# A nanobody against a DUF4397 domain protein: what the interface asks of each loop

## The surface under the binder

The surface this binder covers is largely greasy: the side chains of neighboring strands, with loops around them, form a hydrophobic face that carries a few charged residues. The target is a DUF4397 domain-containing protein from the Bacteroidota/Chlorobiota group, and the sequence shown may be one domain of it. The binder is a nanobody, which meets the target with its three variable loops, CDR1, CDR2 and CDR3.

Target sequence: MANTINVKQCDNELIILAYQGSASFELCRILSGNYNSVNVNINIYPGQFQGTLLLDGINIGLNGNYNIALAPGIYSLIGLCVDWGGPQACAFSLNGVGVSMITTGASIGLFAYTAPVTLTV

Starting nanobody, the first baseline: QVQLQESGGGLVQPGGSLRLSCAASGFTVRNHVVGWFRQAPGKEREFVAASLSIVGLTNYADSVKGRFTISTDNAKNTVYLQMNSLNSGDTAVYYCAAEKYISGRFRPEEEYDYWGQGTQVTVSS

Predicted complex (target, then binder):
């Protein structure tokens, strides 16, 4: 059973943090200056984590399939959406299910985040 | 216009406790990564603890894990560092710091844009 994160909206940053117990780390970070140019699928499979997947799409459209190795276990994922000014957009799904965003109301900086969602590797 | 003001430092006996406060203005601590760093004389400044209160995340240096607790009072826009079981290795100036934009890398000091002036903690018998 494959785990997939799909990102179709990102302006300007989507940061996905993972935590397991008291440990936390940045799983991936997606940067975009044009939220409609993002079409990213991130496949998560069992293996040794190699550090943050950073996808920089600021100057070009960002699409493609990417892989993250992650040790077997149960993780909580939290999405954080950061704006540098201008339009705000941020959306991702986990295994085909869109993750609900909670707005902070901010016009710049952290403008939205998610409740924890479970990832089993 | 962003300001961070530490308080609560002082002299304490080994094994004792102190609570440091970091009062913030110009931004909402709930929505930002706020951290504590410390610097002993002749040493480089080192990471102590950080939090992102809105999602309930904390990070601690290994040397303080289990002894120090970071917490936040959002009504007072203030971050605290409760320090228990203090020893001589905890003697340092403690600094509050905050990120302008969130980084998932809580520990590197270069990720923090705003800094307080520091408060002295001295552990001596």
């Amino acid at each position: 059973m494959a785990n997939t994160i799909n990102v179709k909206q990102c302006d300007n940053e989507l940061i996905i943090l993972a935590y397991q117990g008291s440990a936390s780390f940045e799983l991936c970070r997606i940067l975009s200056g044009n939220y409609n140019s993002v079409n990213v699928n991130i496949n998560i499979y069992p293996g040794q984590f190699q550090g943050t997947l950073l996808l920089d799409g600021i100057n070009i459209g960002l699409n493609g399939n990417y892989n993250i190795a992650l040790a077997p276990g149960i993780y909580s994922l939290i999405g954080l959406c950061v704006d540098w000014g201008g339009p705000q957009a941020c959306a991702f799904s986990l295994n085909g299910v869109g993750v609900s965003m909670i707005t902070t109301g901010a016009s710049i900086g952290l403008f939205a985040y998610t409740a924890p969602v479970t990832l089993t590797v | 216009q962003v300001q961070l003001q530490e308080s609560g430092g002082g002299l304490v006996q080994p094994g004792g406790s102190l609570r440091l406060s970091c009062a913030a203005s110009g931004f909402t601590v709930r929505n930002h990564v706020v951290g504590w760093f410390r610097q002993a004389p002749g040493k480089e400044r080192e990471f102590v603890a950080a939090s992102l209160s809105i999602v309930g995340l904390t990070n601690y240096a290994d040397s303080v894990k289990g002894r120090f607790t970071i917490s936040t009072d959002n009504a007072k826009n203030t971050v605290y560092l409760q320090m228990n079981s203090l020893n001589s290795g905890d003697t340092a100036v403690y600094y509050c710091a905050a990120e302008k934009y969130i980084s998932g890398r809580f520990r590197p000091e270069e990720e923090y844009d705003y800094w307080g002036q520091g408060t002295q903690v001295t552990v001596s018998s």

Residues are numbered sequentially along each chain as shown. Every structure and every binding effect described here is computed by a model; none is measured.

In the starting pose, CDR2 of the binder supplies four hydrophobic side chains. L52 sits against the target's L80, I54 against Y113, V55 against I78 and Y113, and L57 against L17 and Y19. CDR3 covers the rest: the binder's Y101 rests on V82, I102 reaches I15, L80 and L110, and the backbone of G104 hydrogen-bonds to E26. A mutant replaces the baseline only if its predicted binding is better.

## CDR1 and the start of CDR3

Our calculations indicate that the triple mutant R30V, Y101M and I102V disfavors complex formation with the target. In the baseline, the binder's R30 in CDR1 has only a light contact with the target's Y113, while Y101 and I102 in CDR3 cover V82 and the I15, L80 and L110 patch. The model finds no dependable placement for the mutant, so its new contacts are unknown. One plausible cost is the aromatic ring lost at position 101, but the three mutations arrive together and none can be blamed alone. The baseline stays as it was.

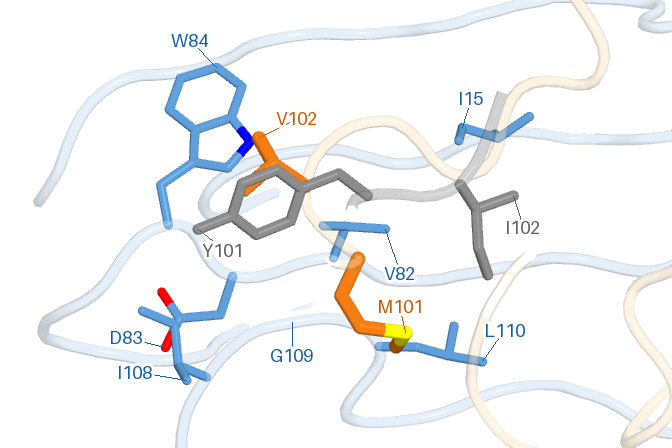
Close-up of Y101M and I102V near the target's V82, W84 and L110, with the old side chains gray, the new ones orange and the target's residues blue. Only one of the repeated predictions is pictured each time, with dashes for its possible hydrogen bonds; some don't hold up in repeat predictions, and the text doesn't count them.

## The turn of CDR3 beside E26 and R29

With S103Q, predicted binding comes out weaker than for the baseline. The binder's S103 is a small side chain in CDR3 that lies close to the target's E26 and R29 without making much contact. Glutamine is still polar and uncharged but considerably longer, and the model cannot place it with confidence. The likely problem is size, since the polarity is largely kept. S103 remains.

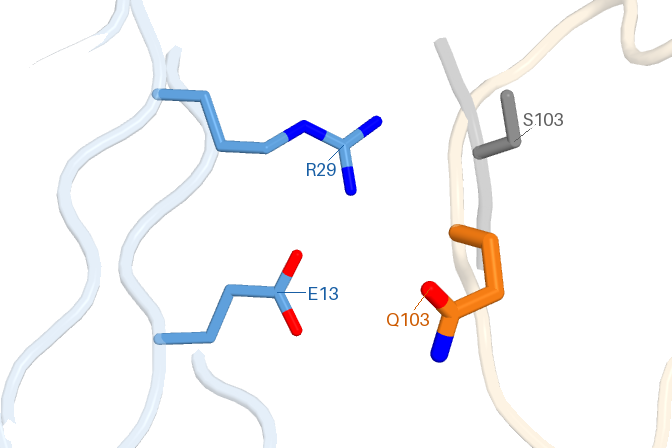
Close-up of S103Q beside the target's E13 and R29.

Should S103W be adopted, the model expects the target to be held more weakly. The same slight contact with E26 and R29 is the starting point, and tryptophan replaces a small polar group with the largest aromatic one. Again no reliable pose emerges. A bulky, mostly hydrophobic side chain is probably a poor match for a spot next to two charged residues. The baseline is unchanged.

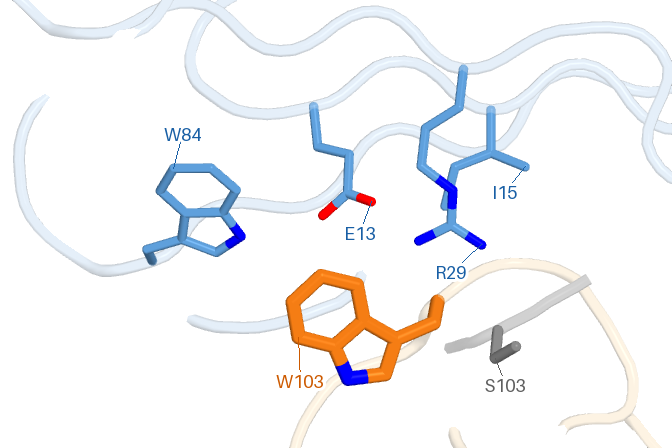
Close-up of S103W with the target's E13, I15, R29 and W84.

If L57I, S103R and G104T are introduced into the binder together, binding to the target is predicted to weaken. L57 in CDR2 covers the target's L17 and Y19, S103 lies near E26 and R29, and G104 offers its backbone to E26. Isoleucine is as hydrophobic as leucine but branches differently, arginine brings a positive charge close to the target's R29, and threonine adds a side chain where glycine has none. The mutant's pose is too uncertain to show which contacts survive. Repulsion between the two arginines may contribute, though the trial cannot separate it from the other changes. None of the three is carried forward.

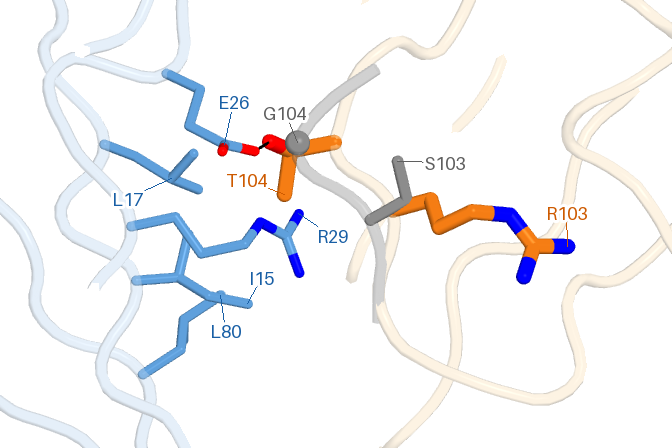
Close-up of S103R and G104T with the target's I15, E26, R29 and L80.

Binding-wise, the S103F mutant is predicted to be impaired. Phenylalanine is smaller than tryptophan but fully nonpolar, and it takes the place of a serine that only grazes E26 and R29. The model offers no trustworthy arrangement for it. As with tryptophan, a large greasy ring seems ill suited to these charged neighbors. Serine stays in the baseline.

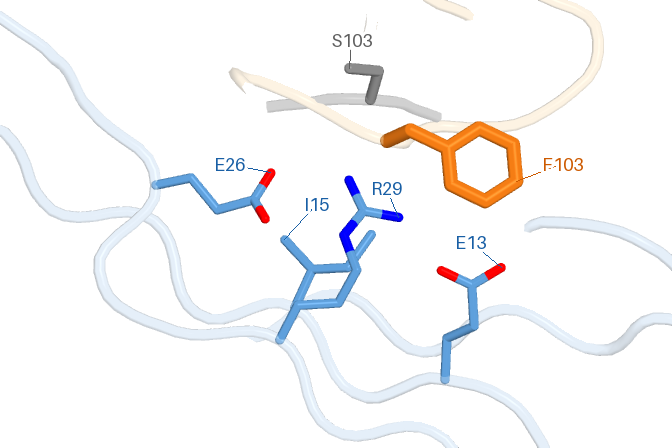
Close-up of S103F, laid onto the earlier design's pose, with the target's E13, I15, E26 and R29.

## Around Y113, and back to the turn

Our calculations indicate that combining R30W, I54R and Y101I disfavors complex formation with the target. The binder's R30 and I54 both approach the target's Y113, the first lightly and the second with real packing, while Y101 covers V82. The mutant puts a broad aromatic group in CDR1, a charge in CDR2 and an aliphatic side chain in CDR3, and its pose is not well defined. Placing a charged arginine where isoleucine packed on a hydrophobic surface is a plausible penalty, but the trial does not isolate it. All three positions keep their baseline residues.

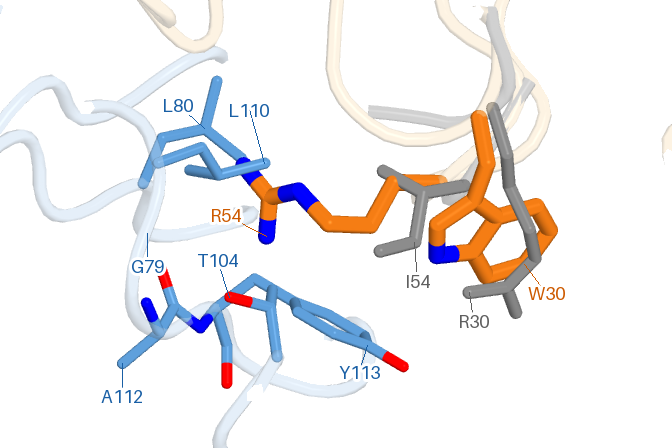
Close-up of R30W and I54R, laid onto the earlier design's pose, with the target's L80, T104, L110 and Y113.

With S103L, predicted binding comes out weaker than for the baseline. Leucine is aliphatic, so this mutation tests a hydrophobic side chain beside E26 and R29 without an aromatic ring. The model does not settle on a pose here either. Loss of the serine's polarity, together with the extra bulk, is a reasonable explanation. S103 is retained.

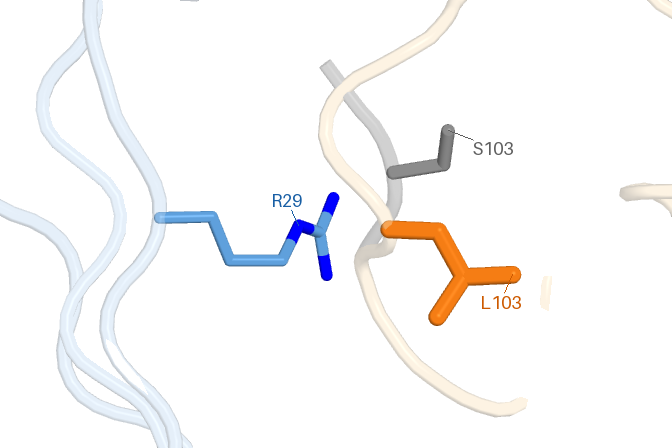
Close-up of S103L, laid onto the earlier design's pose, beside the target's R29.

Should R30F be adopted, the model expects the target to be held more weakly. This is a single mutation in CDR1, where the binder's arginine touches the target's Y113 only slightly. Phenylalanine might be expected to stack with that tyrosine, yet no confident placement appears. Losing the arginine's charge may matter more than gaining a ring, although so slight a contact gives thin evidence. R30 stays.

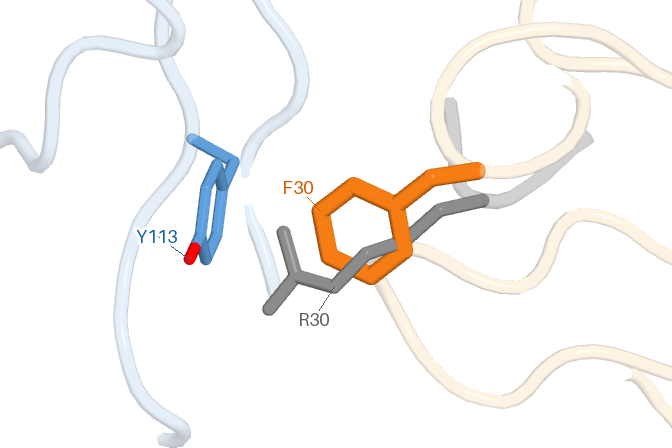
Close-up of R30F beside the target's Y113.

If I54M, V55W and G104K are introduced into the binder together, binding to the target is predicted to weaken by a large margin. In the baseline, I54 and V55 in CDR2 pack on Y113, with V55 also covering I78, and the backbone of G104 hydrogen-bonds to E26. The mutant swaps in a flexible side chain, a very large one and a long charged one, and its pose cannot be relied on. Fitting tryptophan into the space of a valine is probably difficult, but the blame cannot be divided among the three. The baseline does not move.

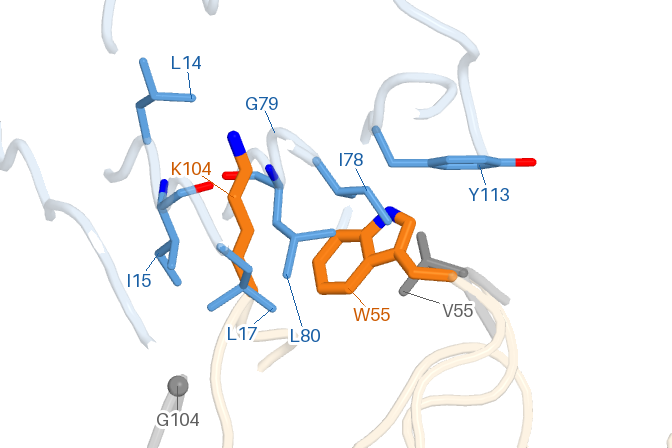
Close-up of V55W and G104K, laid onto the earlier design's pose, with the target's I15, L17, I78, L80 and Y113.

Binding-wise, the S103G mutant is predicted to be impaired. This mutation goes the other way in size, removing the side chain that sits lightly by E26 and R29. The pose is again uncertain. Since glycine is smaller than serine, bulk cannot be the whole story at this position; the small polar hydroxyl group itself appears useful. Serine remains.

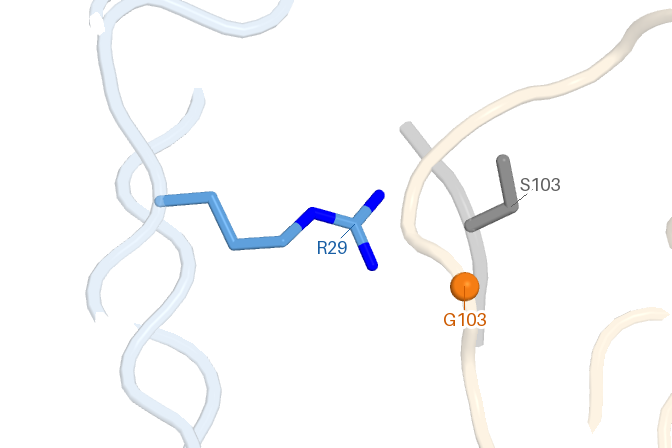
Close-up of S103G beside the target's R29.

## CDR3 across V82, W84 and T52

Our calculations indicate that the triple mutant Y101F, I102V and R105Y strongly favors complex formation with the target. The binder's F101 keeps its packing on V82 and extends it to W84, I108 and G109. V102 keeps L80 and L110 but gives up I15. At position 105, an arginine that only grazed E26 becomes a tyrosine that packs on E26 and hydrogen-bonds to T52. The broader aromatic contact and the new hydrogen bond probably both help, but the gain belongs to the trio. I102V was also part of the weaker first mutant, so its effect may depend on its partners. All three mutations enter the baseline.

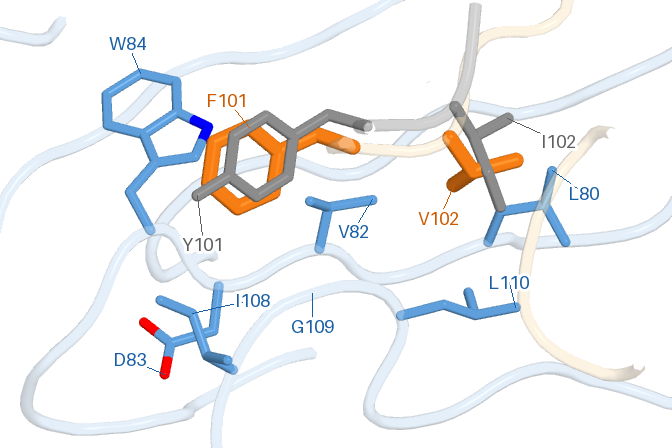
Close-up of Y101F and I102V with the target's L80, V82, W84, I108 and L110.

With N31E, L52V and F101L together, predicted binding comes out far weaker than for the baseline. N31 in CDR1 lies near the target's T104 and L110 with little contact, L52 packs on L80, and F101 spans V82, W84, I108 and G109. The mutant adds a negative charge, shortens one hydrophobic side chain and removes an aromatic ring, and the model cannot place it confidently. Losing the ring that faces W84 is a likely contributor, though not one this trial can isolate. The baseline keeps N31, L52 and F101.

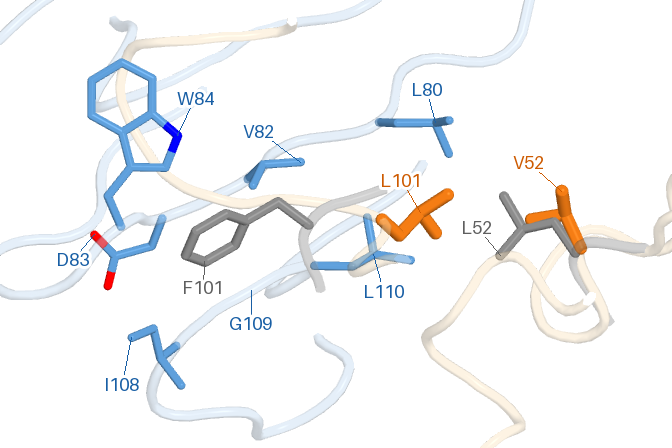
Close-up of L52V and F101L, laid onto the earlier design's pose, with the target's L80, V82, W84, I108 and L110.

## The hydrophobic side chains of CDR2

Should L52F be adopted, the model expects the target to be held far more weakly. The binder's F52 still packs on the target's L80 and adds L110, so its own contacts look richer. Its neighbors pay: I54 loses T104, V55 loses Y113, and Y105 loses its hydrogen bond to T52. The larger ring probably disturbs the fit around it. L52 stays.

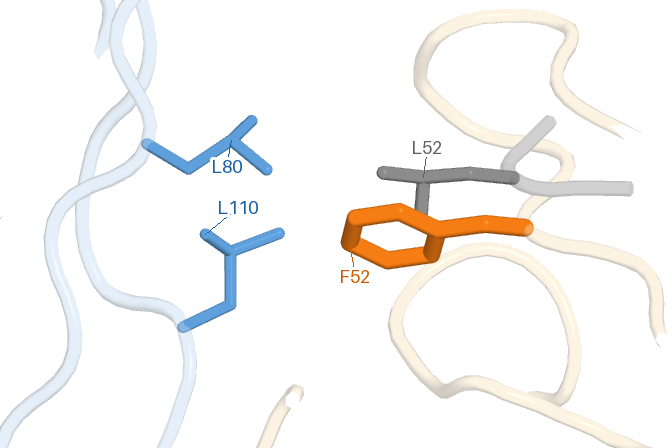
Close-up of L52F with the target's L80 and L110.

If I54M is introduced into the binder, binding to the target is predicted to weaken by a large margin. M54 keeps the same packing on T104 and Y113 that I54 has in this baseline. Elsewhere, V55 gains L80 and the backbone of S103 gains a hydrogen bond to R29, while Y105 loses its hydrogen bond to T52. That loss may contribute, but the contacts do not account for so large a drop. Isoleucine is kept.

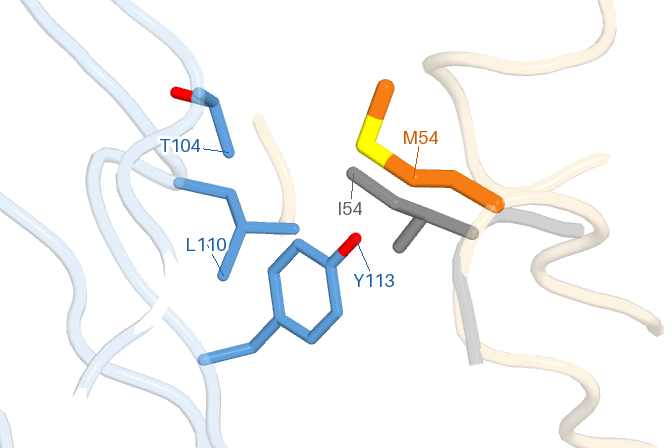
Close-up of I54M with the target's T104, L110 and Y113.

Binding-wise, the mutant carrying L52F, I54Y and Y105L is predicted to be impaired. The binder settles in a different pose. F52 still packs on L80, and Y54 moves onto I15, L17 and L80 with a hydrogen bond to E26, but L105 holds no steady contact in place of the tyrosine that packed on E26 and bonded to T52. Leucine cannot form a side-chain hydrogen bond, which may be part of the cost; the shifted pose prevents a finer reading. None of these mutations is carried forward.

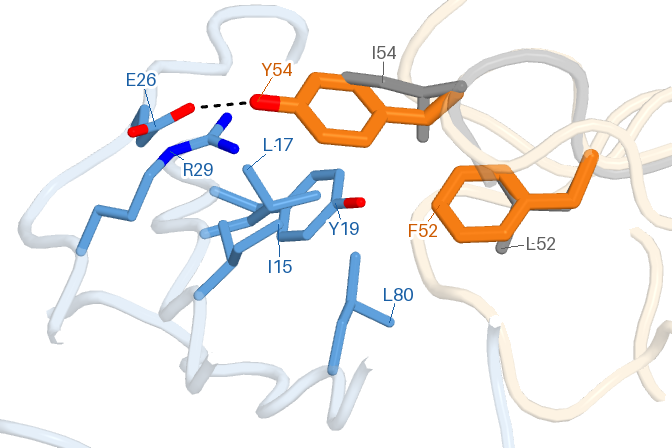
Close-up of L52F and I54Y, with the old binder laid onto the new pose, and the target's I15, L17, E26 and L80.

## Loop residues away from the target

Our calculations indicate that R107D favors complex formation with the target. Position 107 lies in CDR3, and neither the original arginine nor the new aspartate has a steady contact with the target. The mutation reverses a charge, which could act at a distance or within the loop, but the contacts do not explain the gain. D107 joins F101, V102 and Y105 in the baseline.

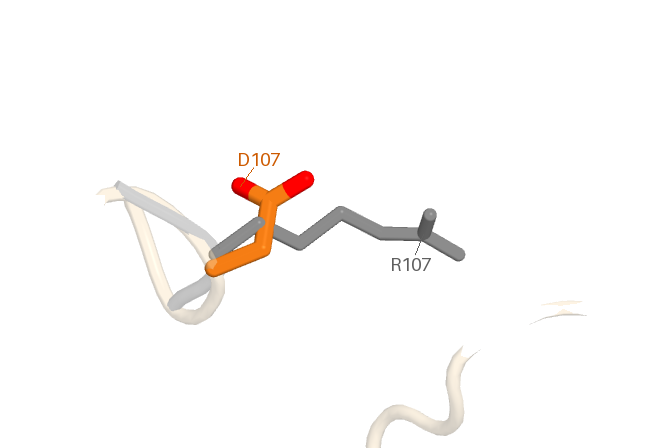
Close-up of R107D in the binder's CDR3, with no target residue close enough to be drawn.

With H32N, predicted binding comes out about equal to the baseline. H32 in CDR1 has no steady contact with the target, and neither does N32. V102 loses its packing on L80 in this mutant, without a clear change in the predicted outcome. Replacing one polar side chain with another, away from the interface, plausibly has little effect. H32 is retained.

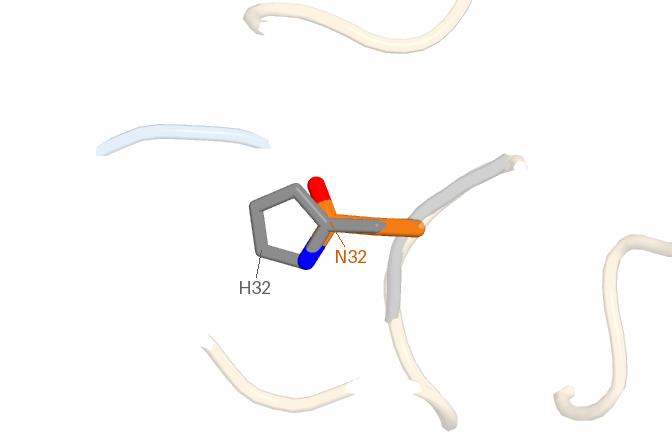
Close-up of H32N in the binder's CDR1, with no target residue close enough to be drawn.

## The resulting design

The best design overall carries Y101F, I102V, R105Y and R107D, and its predicted binding is far better than that of the starting nanobody. The model is moderately confident in its interface.

Final nanobody: QVQLQESGGGLVQPGGSLRLSCAASGFTVRNHVVGWFRQAPGKEREFVAASLSIVGLTNYADSVKGRFTISTDNAKNTVYLQMNSLNSGDTAVYYCAAEKFVSGYFDPEEEYDYWGQGTQVTVSS

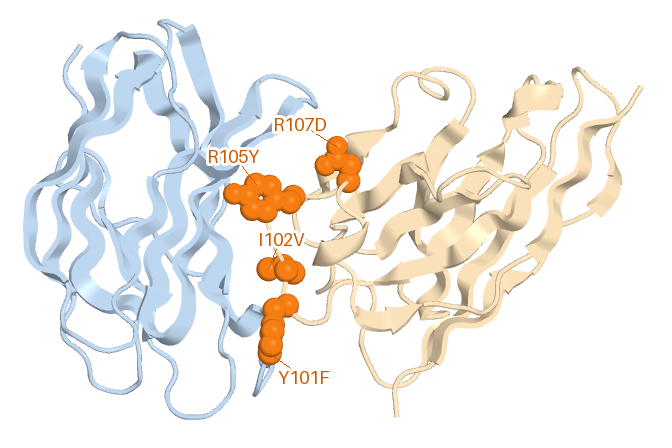
The whole final complex, with the target pale blue, the binder pale orange and the side chains that differ from the start shown as orange spheres.

## What this target wants from a binder

The predictions favor a compact hydrophobic CDR2 and a CDR3 that combines an aromatic side chain with well-placed polar contacts. In the final model, the binder's L52 packs on the target's L80, I54 on Y113, V55 on I78 and Y113, and L57 on Y19. Keep these residues as the default. The case is firmest at 52 and 54, where L52F and I54M are each predicted to be costly alone. At 55 and 57, alternatives appear only in combinations, so the preference there is provisional.

At position 101, the predictions favor phenylalanine, which rests on V82, W84 and G109. Methionine, isoleucine and leucine all appear in weaker mutants, but always with other changes. Valine at 102 is compatible with the best design, though its own contribution is unknown. Tyrosine at 105 is worth keeping for its packing on E26 and its hydrogen bond to T52, with the caution that it arrived alongside two other mutations.

At position 103, keep serine: larger polar, aromatic and aliphatic replacements all weaken predicted binding, and so does glycine. Glycine at 104 is the safer choice beside it, since its backbone bonds to E26 and both side chains tried there belong to weaker combinations. In CDR1, arginine at 30 is favored over phenylalanine despite its light contact, while position 32 seems to tolerate asparagine.

Avoid judging a mutation by its own contacts alone. F52 gains a contact and M54 keeps its contacts, yet both are predicted to bind far more weakly. Conversely, D107 helps without touching the target, for reasons the model leaves open.